# Fitting an antibody to a carrier domain, mutation by mutation

The surface our binder covers is an acid-rich stretch of short helices and connecting loops on a carrier domain-containing protein from Pseudoalteromonas. The binder is an antibody Fv with two chains, VH and VL, each numbered sequentially. All structures and binding effects here come from modeling and have not been tested experimentally.

Target: MNSAELKSFFSDFLEQRGVEVAEGDIEQYNFVEEGALDSFELLSMILQIESQFGVKVTPSELMDESNAQLGALINTILAK

Starting design: VH: QVQLVQSGAEVKKPGASVKVSCKASGYTDTNYFMHWVRQAPGQGLEWMGRIGVGSGETKYAPRLQDRVTMTRDTSTSTVYMELSSLRSEDTAVYYCASFKYPLFYWGQGTTVTVSS VL: DVVMTQSPLSLPVTLGQPASISCKSSQSLLDNDGNINLNWFQQRPGQSPRRLIYQISRRDPGVPDRFSGSGSGTDFTLKISRVEAEDVGVYYCLQGRNKLYLFGQGTRLEIK

Co-folded model of the target and the binder:
């Protein structure tokens, strides 16, 4: 699991939900400020990360303001 | 408010190139694609390609990929679409469009007429 | 090559009656993750297009609930439960499989 794989995952996850962000732009995307994902979709996201990458992201980590940009969330995932 | 404003109408001869601009305002970041879509008179919509505004990543429709180039200038918040080797069947209204949650925004369209 | 085919191409409808527009793909639209990026757009006379539906069945904000989308695999439908005068225009499906986009040829809805 590396940064490029996570960027691809987030880009595809967002596009599936009608949100278009290039892989090269993923790090700056702020999913809290954009408000495009509801709580069910956020839960689905962390479950898919666990399924695909074997990494558990807690709802507490997801709700942490320091992880609101996907670049920061990716770093949190990579540090596990 | 997000707003997309395109350059004015163009009249070109066959074999020439055209470069249409799309200036964006109201965006708070570069986390979006700019799409280009054209519509020939009395015809439907044809997707031409997209460019990631921040990264500059491009993806073009296979039918046009050898004639279309998309670029951007982030300092002016402007995206460009250039179509080369123009033919009469390239006569169309050319739209830029982008997604900024929750809406898909469209430019006003740019009429390009290719005639001998 | 993928071909998106809409039917009917012209759809005269009486006010207050339902309308149904079909969009069919020559190939399955499932992506590598088993998802389908299928959208519906409306273009009113003299206007730029407007997205109505994304991801087969999800309405964009401000789109009335009389619009609904459905389908799977290669066969998709846009329904309008009760047609209103402002619904006049051309409707396009748009598929986005593998980050390539292709519109259907359009369905012109008119009030008869």
């Amino acid at each position: 699991m590396n940064s490029a794989e996570l960027k691809s995952f987030f880009s595809d996850f967002l596009e599936q939900r009608g949100v278009e962000v290039a892989e090269g732009d993923i790090e700056q995307y702020n999913f809290v400020e954009e408000g495009a994902l509801d709580s069910f979709e956020l839960l689905s996201m962390i479950l898919q990360i666990e399924s695909q990458f074997g990494v558990k992201v807690t709802p507490s980590e997801l709700m942490d303001e320091s992880n609101a940009q996907l670049g920061a969330l990716i770093n949190t995932i990579l540090a596990k | 408010q997000v707003q997309l404003v395109q350059s004015g109408a163009e009249v070109k001869k066959p074999g020439a190139s055209v470069k249409v601009s799309c200036k964006a305002s109201g965006y708070t970041d570069t986390n979006y694609f700019m799409h280009w879509v054209r519509q020939a008179p009395g015809q439907g919509l044809e997707w031409m390609g997209r460019i990631g505004v921040g990264s500059g990543e491009t993806k073009y429709a296979p039918r046009l990929q050898d004639r279309v180039t998309m670029t951007r200038d982030t300092s002016t918040s402007t995206v460009y679409m250039e179509l080369s080797s123009l033919r009469s069947e390239d006569t169309a209204v050319y739209y830029c469009a982008s997604f900024k949650y929750p809406l898909f925004y469209w430019g006003q369209g740019t009429t390009v007429t290719v005639s001998s | 090559d993928v071909v998106m085919t809409q039917s009917p191409l012209s759809l005269p409808v009486t006010l207050g009656q339902p309308a149904s527009i079909s969009c069919k793909s020559s190939q399955s639209l499932l992506d590598n993750d088993g998802n389908i990026n299928l959208n519906w757009f409306q273009q009113r006379p003299g206007q730029s297009p407007r997205r109505l539906i994304y991801q087969i069945s999800r309405r964009d904000p401000g789109v009335p609930d009389r619009f609904s989308g459905s389908g799977s695999g290669t066969d998709f439908t846009l329904k309008i439960s009760r047609v209103e005068a402002e619904d006049v225009g051309v409707y396009y499906c748009l598929q986005g499989r593998n980050k390539l986009y292709l519109f259907g040829q359009g369905t012109r809805l008119e009030i008869k």

Each mutant is built on the running best and compared with it. Binder residues carry a VH or VL label; unlabeled residues belong to the target.

## 1. VL Asn35Met

Is VL Asn35Met going to bind the target worse? No, about equally, the model predicts. In CDR-L1, the asparagine hydrogen-bonds to Gln16 and rests against it, while methionine only grazes Gln16 and Arg17. VL Asp31 now contacts Gln16 and VL Asp33 pairs with Arg17, which may compensate. We keep the starting design.

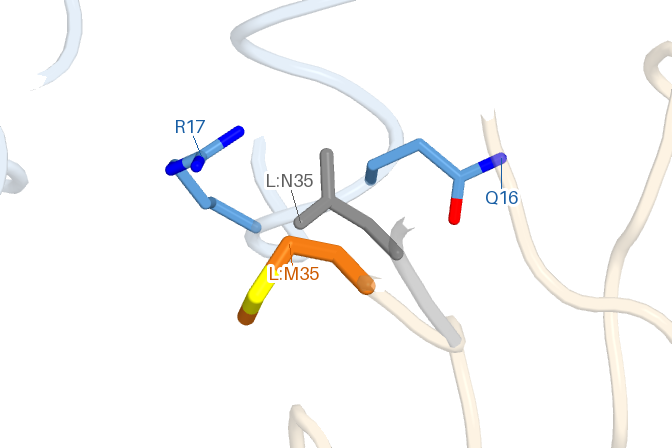
VL Asn35Met near Gln16 and Arg17, with the old binder laid onto the new pose, the old side chain gray, the new one orange and target residues blue. The close-ups each come from a single predicted structure, whose polar contacts are dashed; the text counts only contacts that most of the models share.

## 2. VH Phe99Leu

If only tighter binders make the cut, does VH Phe99Leu qualify? It doesn't; predicted binding is flat. This CDR-H3 phenylalanine lies against Gly18 and Val19, and leucine lies against Gly18 and Glu20. The aromatic ring seems dispensable, but the smaller hydrophobe brings no advantage and is not kept.

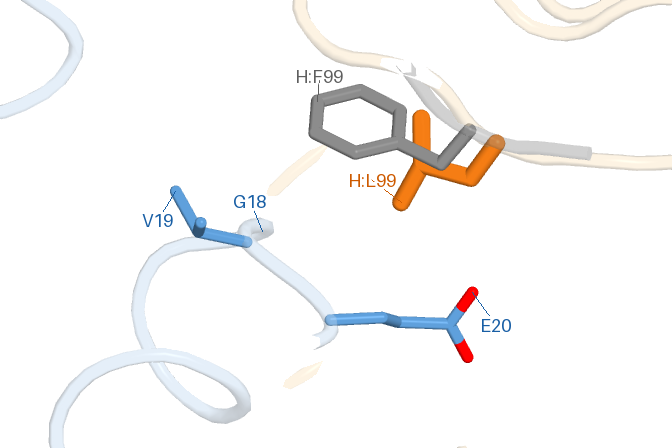
VH Phe99Leu beside Gly18, Val19 and Glu20.

## 3. VH Tyr32Gln and VL Asn35Asp

Do VH Tyr32Gln and VL Asn35Asp improve recognition? No, predicted recognition worsens, and we drop both. VH Tyr32 in CDR-H1 only brushes Glu20, while VL Asn35 bonds to Gln16. The mutant has no reliable pose. Extra negative charge may suit this acidic surface poorly, but either mutation could be responsible.

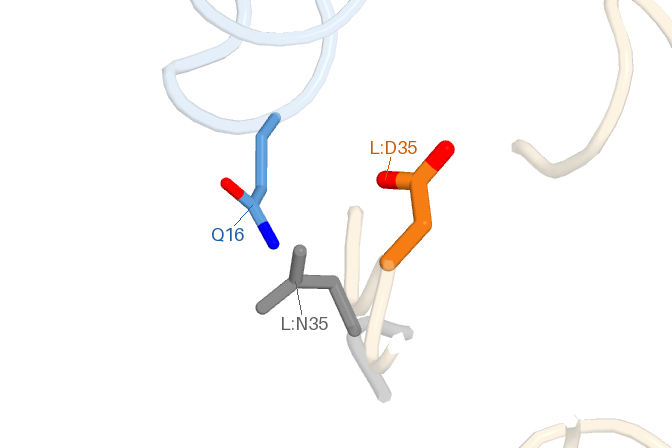
VL Asn35Asp beside Gln16.

## 4. VH Asp29Asn and VH Phe33Trp

Is it true that VH Asp29Asn with VH Phe33Trp binds more poorly than the running best? Yes, according to the prediction, so neither stays. Both sit in CDR-H1. The first removes a negative charge near Glu34; the second enlarges a ring lying against Glu20, Val21 and Ala22. Crowding is plausible, but the pose is uncertain and the two effects cannot be separated.

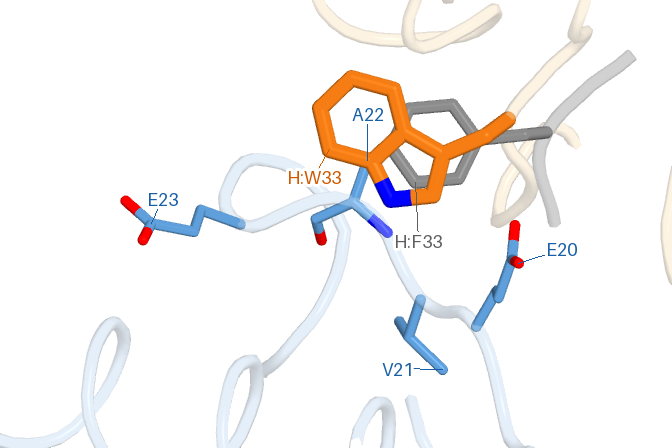
VH Phe33Trp with Glu20, Val21, Ala22 and Glu23.

## 5. VL Gly96Asp and VL Tyr101Gly

Will VL Gly96Asp with VL Tyr101Gly weaken binding? Yes, the modeled binding is worse, and the starting design stays. In CDR-L3, the glycine skims Glu15 and the tyrosine hydrogen-bonds to Glu15 and Glu20. The mutant brings an acid toward these acids and removes their hydrogen-bond donor. Either could hurt, though no dependable pose shows how.

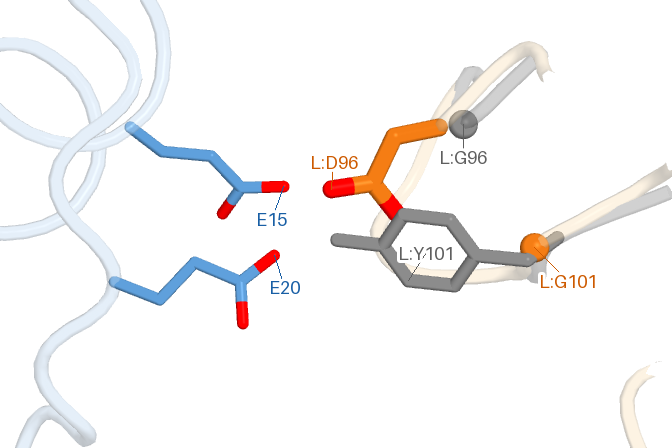
VL Gly96Asp and VL Tyr101Gly near Glu15 and Glu20, with the mutant laid onto the earlier pose.

## 6. VH Phe99Ser

Does VH Phe99Ser earn a place on binding alone? It does; predicted binding goes up, making this the running best. Serine trades the ring's contacts with Gly18 and Val19 for a hydrogen bond to Glu20. Since leucine gave no gain, a small donor probably suits this spot better than a hydrophobe.

The wider interface shifts too. VL Asp33 pairs with Arg17 and VL Asn37 bonds to the Glu15 backbone, while VH Ser55 loses Gly24 and Asp25, and VH Lys100 loses its salt bridge to Glu34.

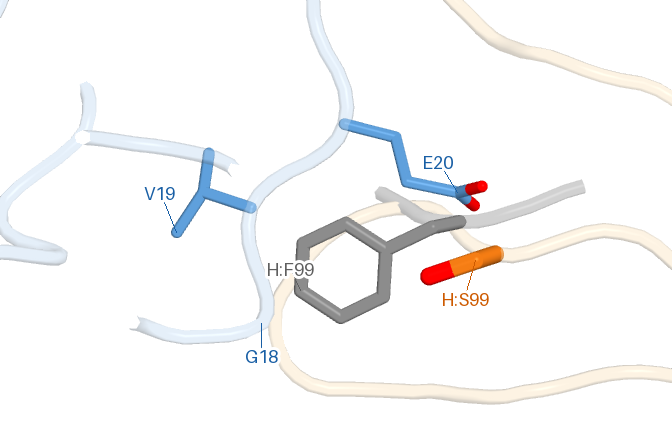
VH Phe99Ser beside Gly18, Val19 and Glu20.

## 7. VL Asn98Ser

Does VL Asn98Ser sharpen recognition? No; in the model, recognition is unaffected. Neither residue makes lasting contact with the target from this CDR-L3 position, so there is apparently little to gain or lose. The asparagine stays.

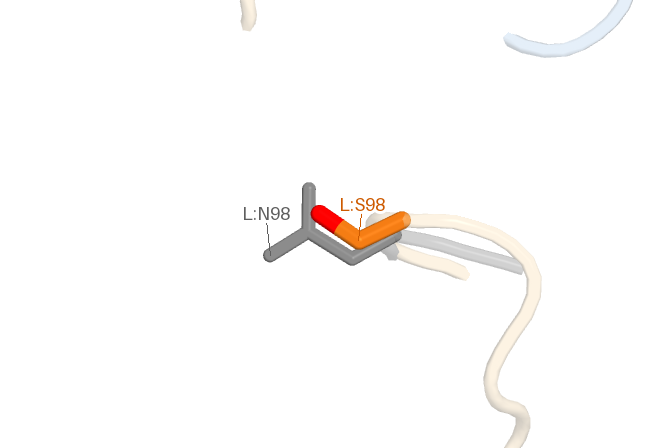
VL Asn98Ser, with no target residue close enough to draw.

## 8. VL Gly96Leu

Would we be right to suspect that VL Gly96Leu binds more poorly? No, computed binding is comparable. The glycine now has no stable contact, whereas leucine reaches Glu15. However, Glu15 loses a salt bridge from VH Arg50 and a hydrogen bond from VL Tyr101, while gaining a backbone bond from VL Lys99. The exchanges may cancel, and we keep glycine.

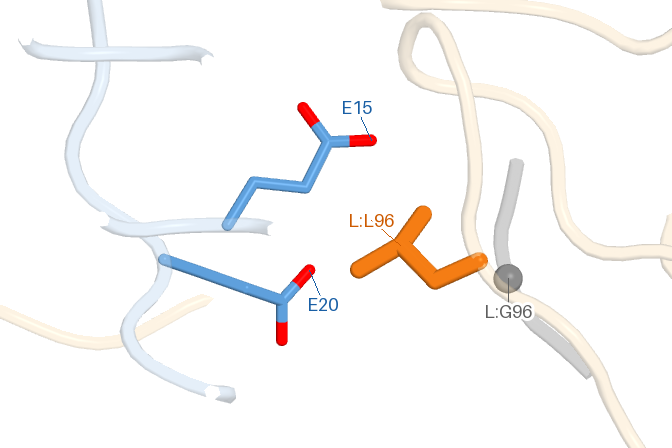
VL Gly96Leu near Glu15 and Glu20.

## 9. VH Asn31Thr and VL Tyr101Leu

Is the mutant with VH Asn31Thr and VL Tyr101Leu going to bind worse? No, it is expected to bind about equally. In CDR-H1, threonine keeps the asparagine's contact with Asp25 and adds Gln28, and VH Ser55 regains Gly24 and Asp25. Leucine gives up the tyrosine's bonds to Glu15 and Glu20. Those bonds therefore look expendable here, perhaps offset by the VH gains. Neither mutation is kept.

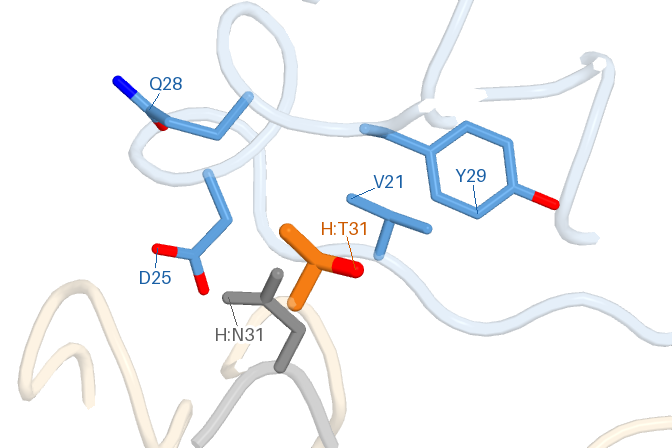
VH Asn31Thr with Val21, Asp25, Gln28 and Tyr29.

## 10. VH Arg50Leu

With room only for improvements, would VH Arg50Leu qualify? It wouldn't; predicted binding falls sharply. This CDR-H2 arginine forms salt bridges with both Glu15 and Glu20, and the leucine mutant has no trustworthy pose. A short, uncharged side chain cannot balance those two acids, which likely explains the drop. Arginine stays.

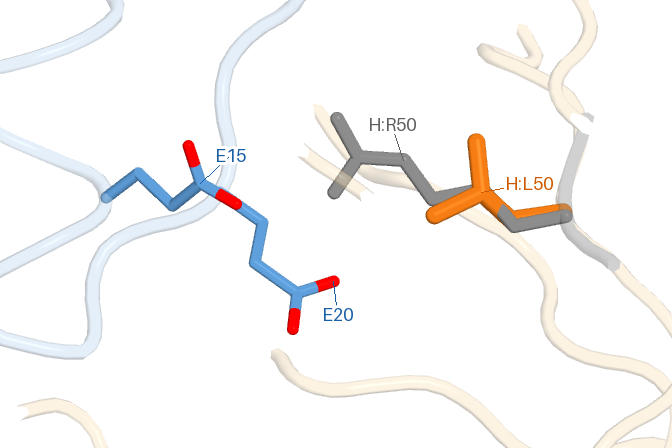
VH Arg50Leu near Glu15 and Glu20.

## 11. VH Gly54Arg

Does VH Gly54Arg confer better recognition? Yes, modeled recognition improves, and it becomes the running best. Glycine makes no sustained contact from this part of CDR-H2. Arginine reaches across to lie against Asp25 and Gln28 and forms a salt bridge with Asp25. That new reach seems to outweigh the loss of the VL Arg58 bridge to Glu41 and the VL Asn37 bond to Glu15.

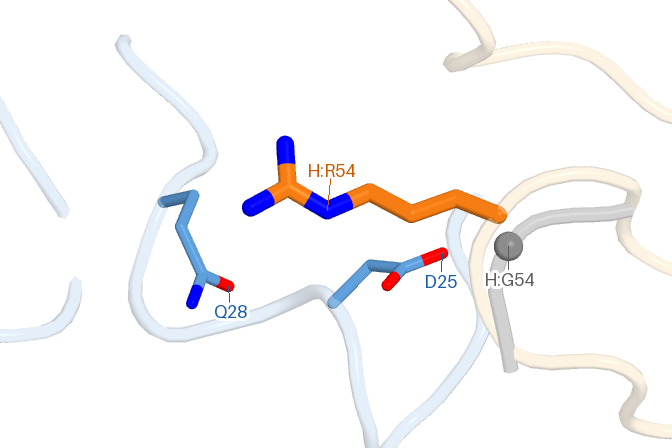
VH Gly54Arg with Asp25 and Gln28.

## 12. VH Phe33Met and VL Lys99Arg

Is it fair to say that VH Phe33Met with VL Lys99Arg binds more poorly? No, it is predicted to bind more strongly, and both mutations carry forward. Flexible methionine covers Glu20, Val21 and Ala22 as the ring did. In CDR-L3, lysine bonds to Ser11, touches Glu15 and bridges to Glu23. Arginine keeps that bridge, also lies against Glu23, and bonds to Glu15 through the backbone. VH Ser55 recovers Gly24 and Asp25 as well. We cannot credit either mutation alone.

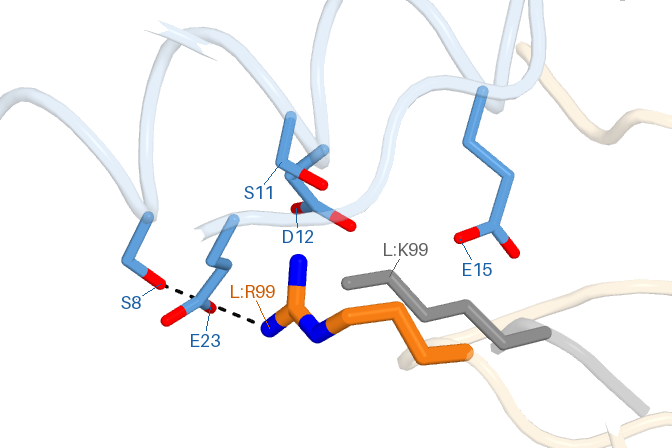
VL Lys99Arg among Ser8, Ser11, Asp12, Glu15 and Glu23.

## 13. VH Tyr101Met

Will VH Tyr101Met bind the target worse? Yes, the prediction is weaker binding, so tyrosine stays. Both side chains contact Val19 and Ala36 from CDR-H3, and the contacts don't clearly explain the loss. A rigid, flat ring may simply cover this nonpolar patch better than a flexible chain.

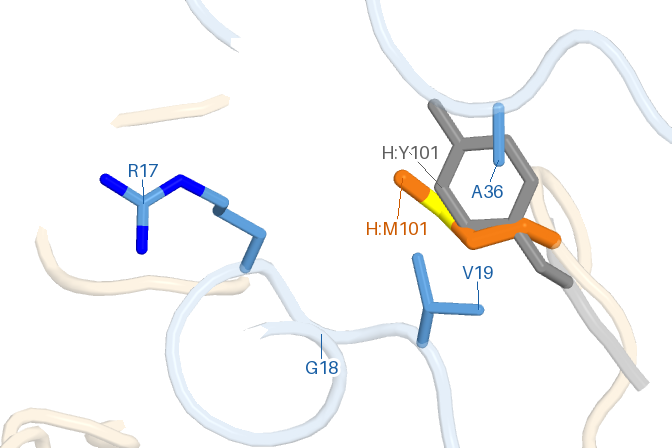
VH Tyr101Met with Arg17, Gly18, Val19 and Ala36.

## 14. VH Gly52Ala

Does VH Gly52Ala clear the bar of tighter binding? It does; computed binding rises, giving a new running best. Both residues only graze Ala22 and Asp25, so direct contact doesn't account for the gain. Alanine may steady CDR-H2. Elsewhere, VL Asp31 pairs with Arg17, VL Asp33 bonds to Ser44, and the VH Arg54 bridge to Asp25 shows up again, though VH Met33 lets go of Val21 and Ala22.

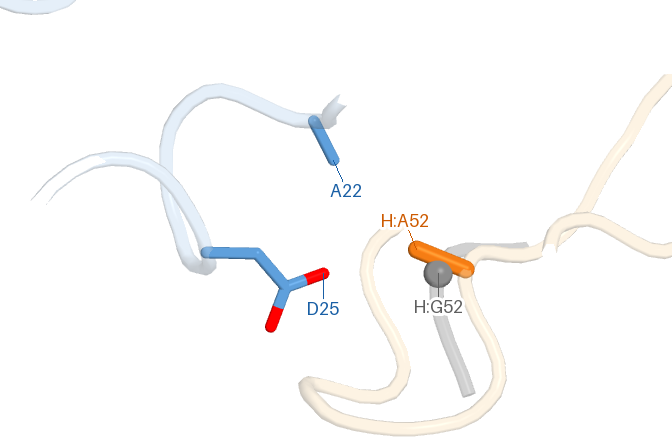
VH Gly52Ala near Ala22 and Asp25.

## 15. VH Ser55Pro

Does VH Ser55Pro improve recognition? No, predicted recognition becomes far worse, and serine stays. This CDR-H2 serine rests on Gly24 and bonds to Asp25 through both backbone and side chain. Proline has neither a backbone NH nor a hydroxyl, and it constrains the loop. These are likely causes, although the mutant cannot be placed with confidence.

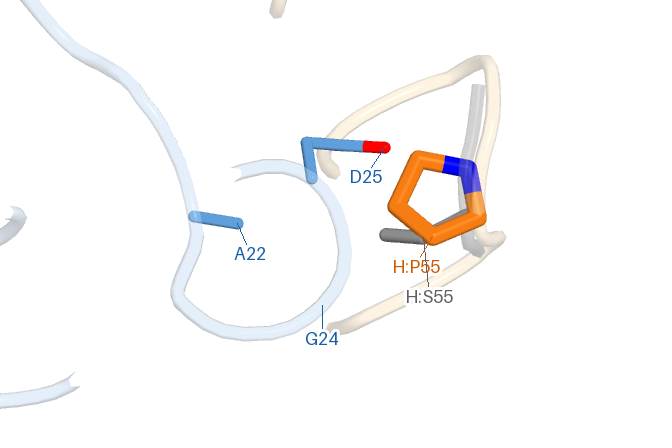
VH Ser55Pro near Ala22, Gly24 and Asp25, with the mutant laid onto the earlier pose.

## What this target wants

The overall best is mutant 14, which carries VH Phe33Met, Gly52Ala, Gly54Arg and Phe99Ser, plus VL Lys99Arg. Its modeled interface is confident, and its predicted binding is far better than the starting design's.

Final design: VH: QVQLVQSGAEVKKPGASVKVSCKASGYTDTNYMMHWVRQAPGQGLEWMGRIAVRSGETKYAPRLQDRVTMTRDTSTSTVYMELSSLRSEDTAVYYCASSKYPLFYWGQGTTVTVSS VL: DVVMTQSPLSLPVTLGQPASISCKSSQSLLDNDGNINLNWFQQRPGQSPRRLIYQISRRDPGVPDRFSGSGSGTDFTLKISRVEAEDVGVYYCLQGRNRLYLFGQGTRLEIK

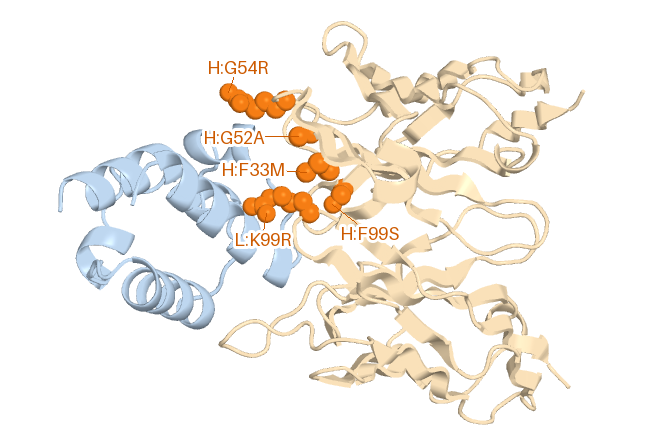
The final complex, with the target pale blue, the binder pale orange and side chains that differ from the start as orange spheres.

The predictions favor meeting this surface's acids with positive charges and hydrogen-bond donors. VH Arg54 pairs with Asp25, and VL Arg99 with Asp12 and Glu23. Glu20 takes hydrogen bonds from VH Ser99, VH His35 and VL Tyr101. VH Arg50 also looks worth keeping, although its bridges are not evident in the final model. Binder acids fit at Arg17, where VL Asp31 and VL Asp33 pair up.

Shape matters too. The models prefer an aromatic ring at VH 101 over Val19 and Ala36, alanine at VH 52, and serine at VH 55 beside Asp25.

They most strongly disfavor leucine at VH 50 and proline at VH 55, and methionine at VH 101 also costs predicted binding. Tryptophan at VH 33 and aspartate at VL 35 or VL 96 deserve caution, but each appears only alongside another mutation. New hydrophobic side chains at VL 35, VL 96 or VH 99 bring no predicted gain.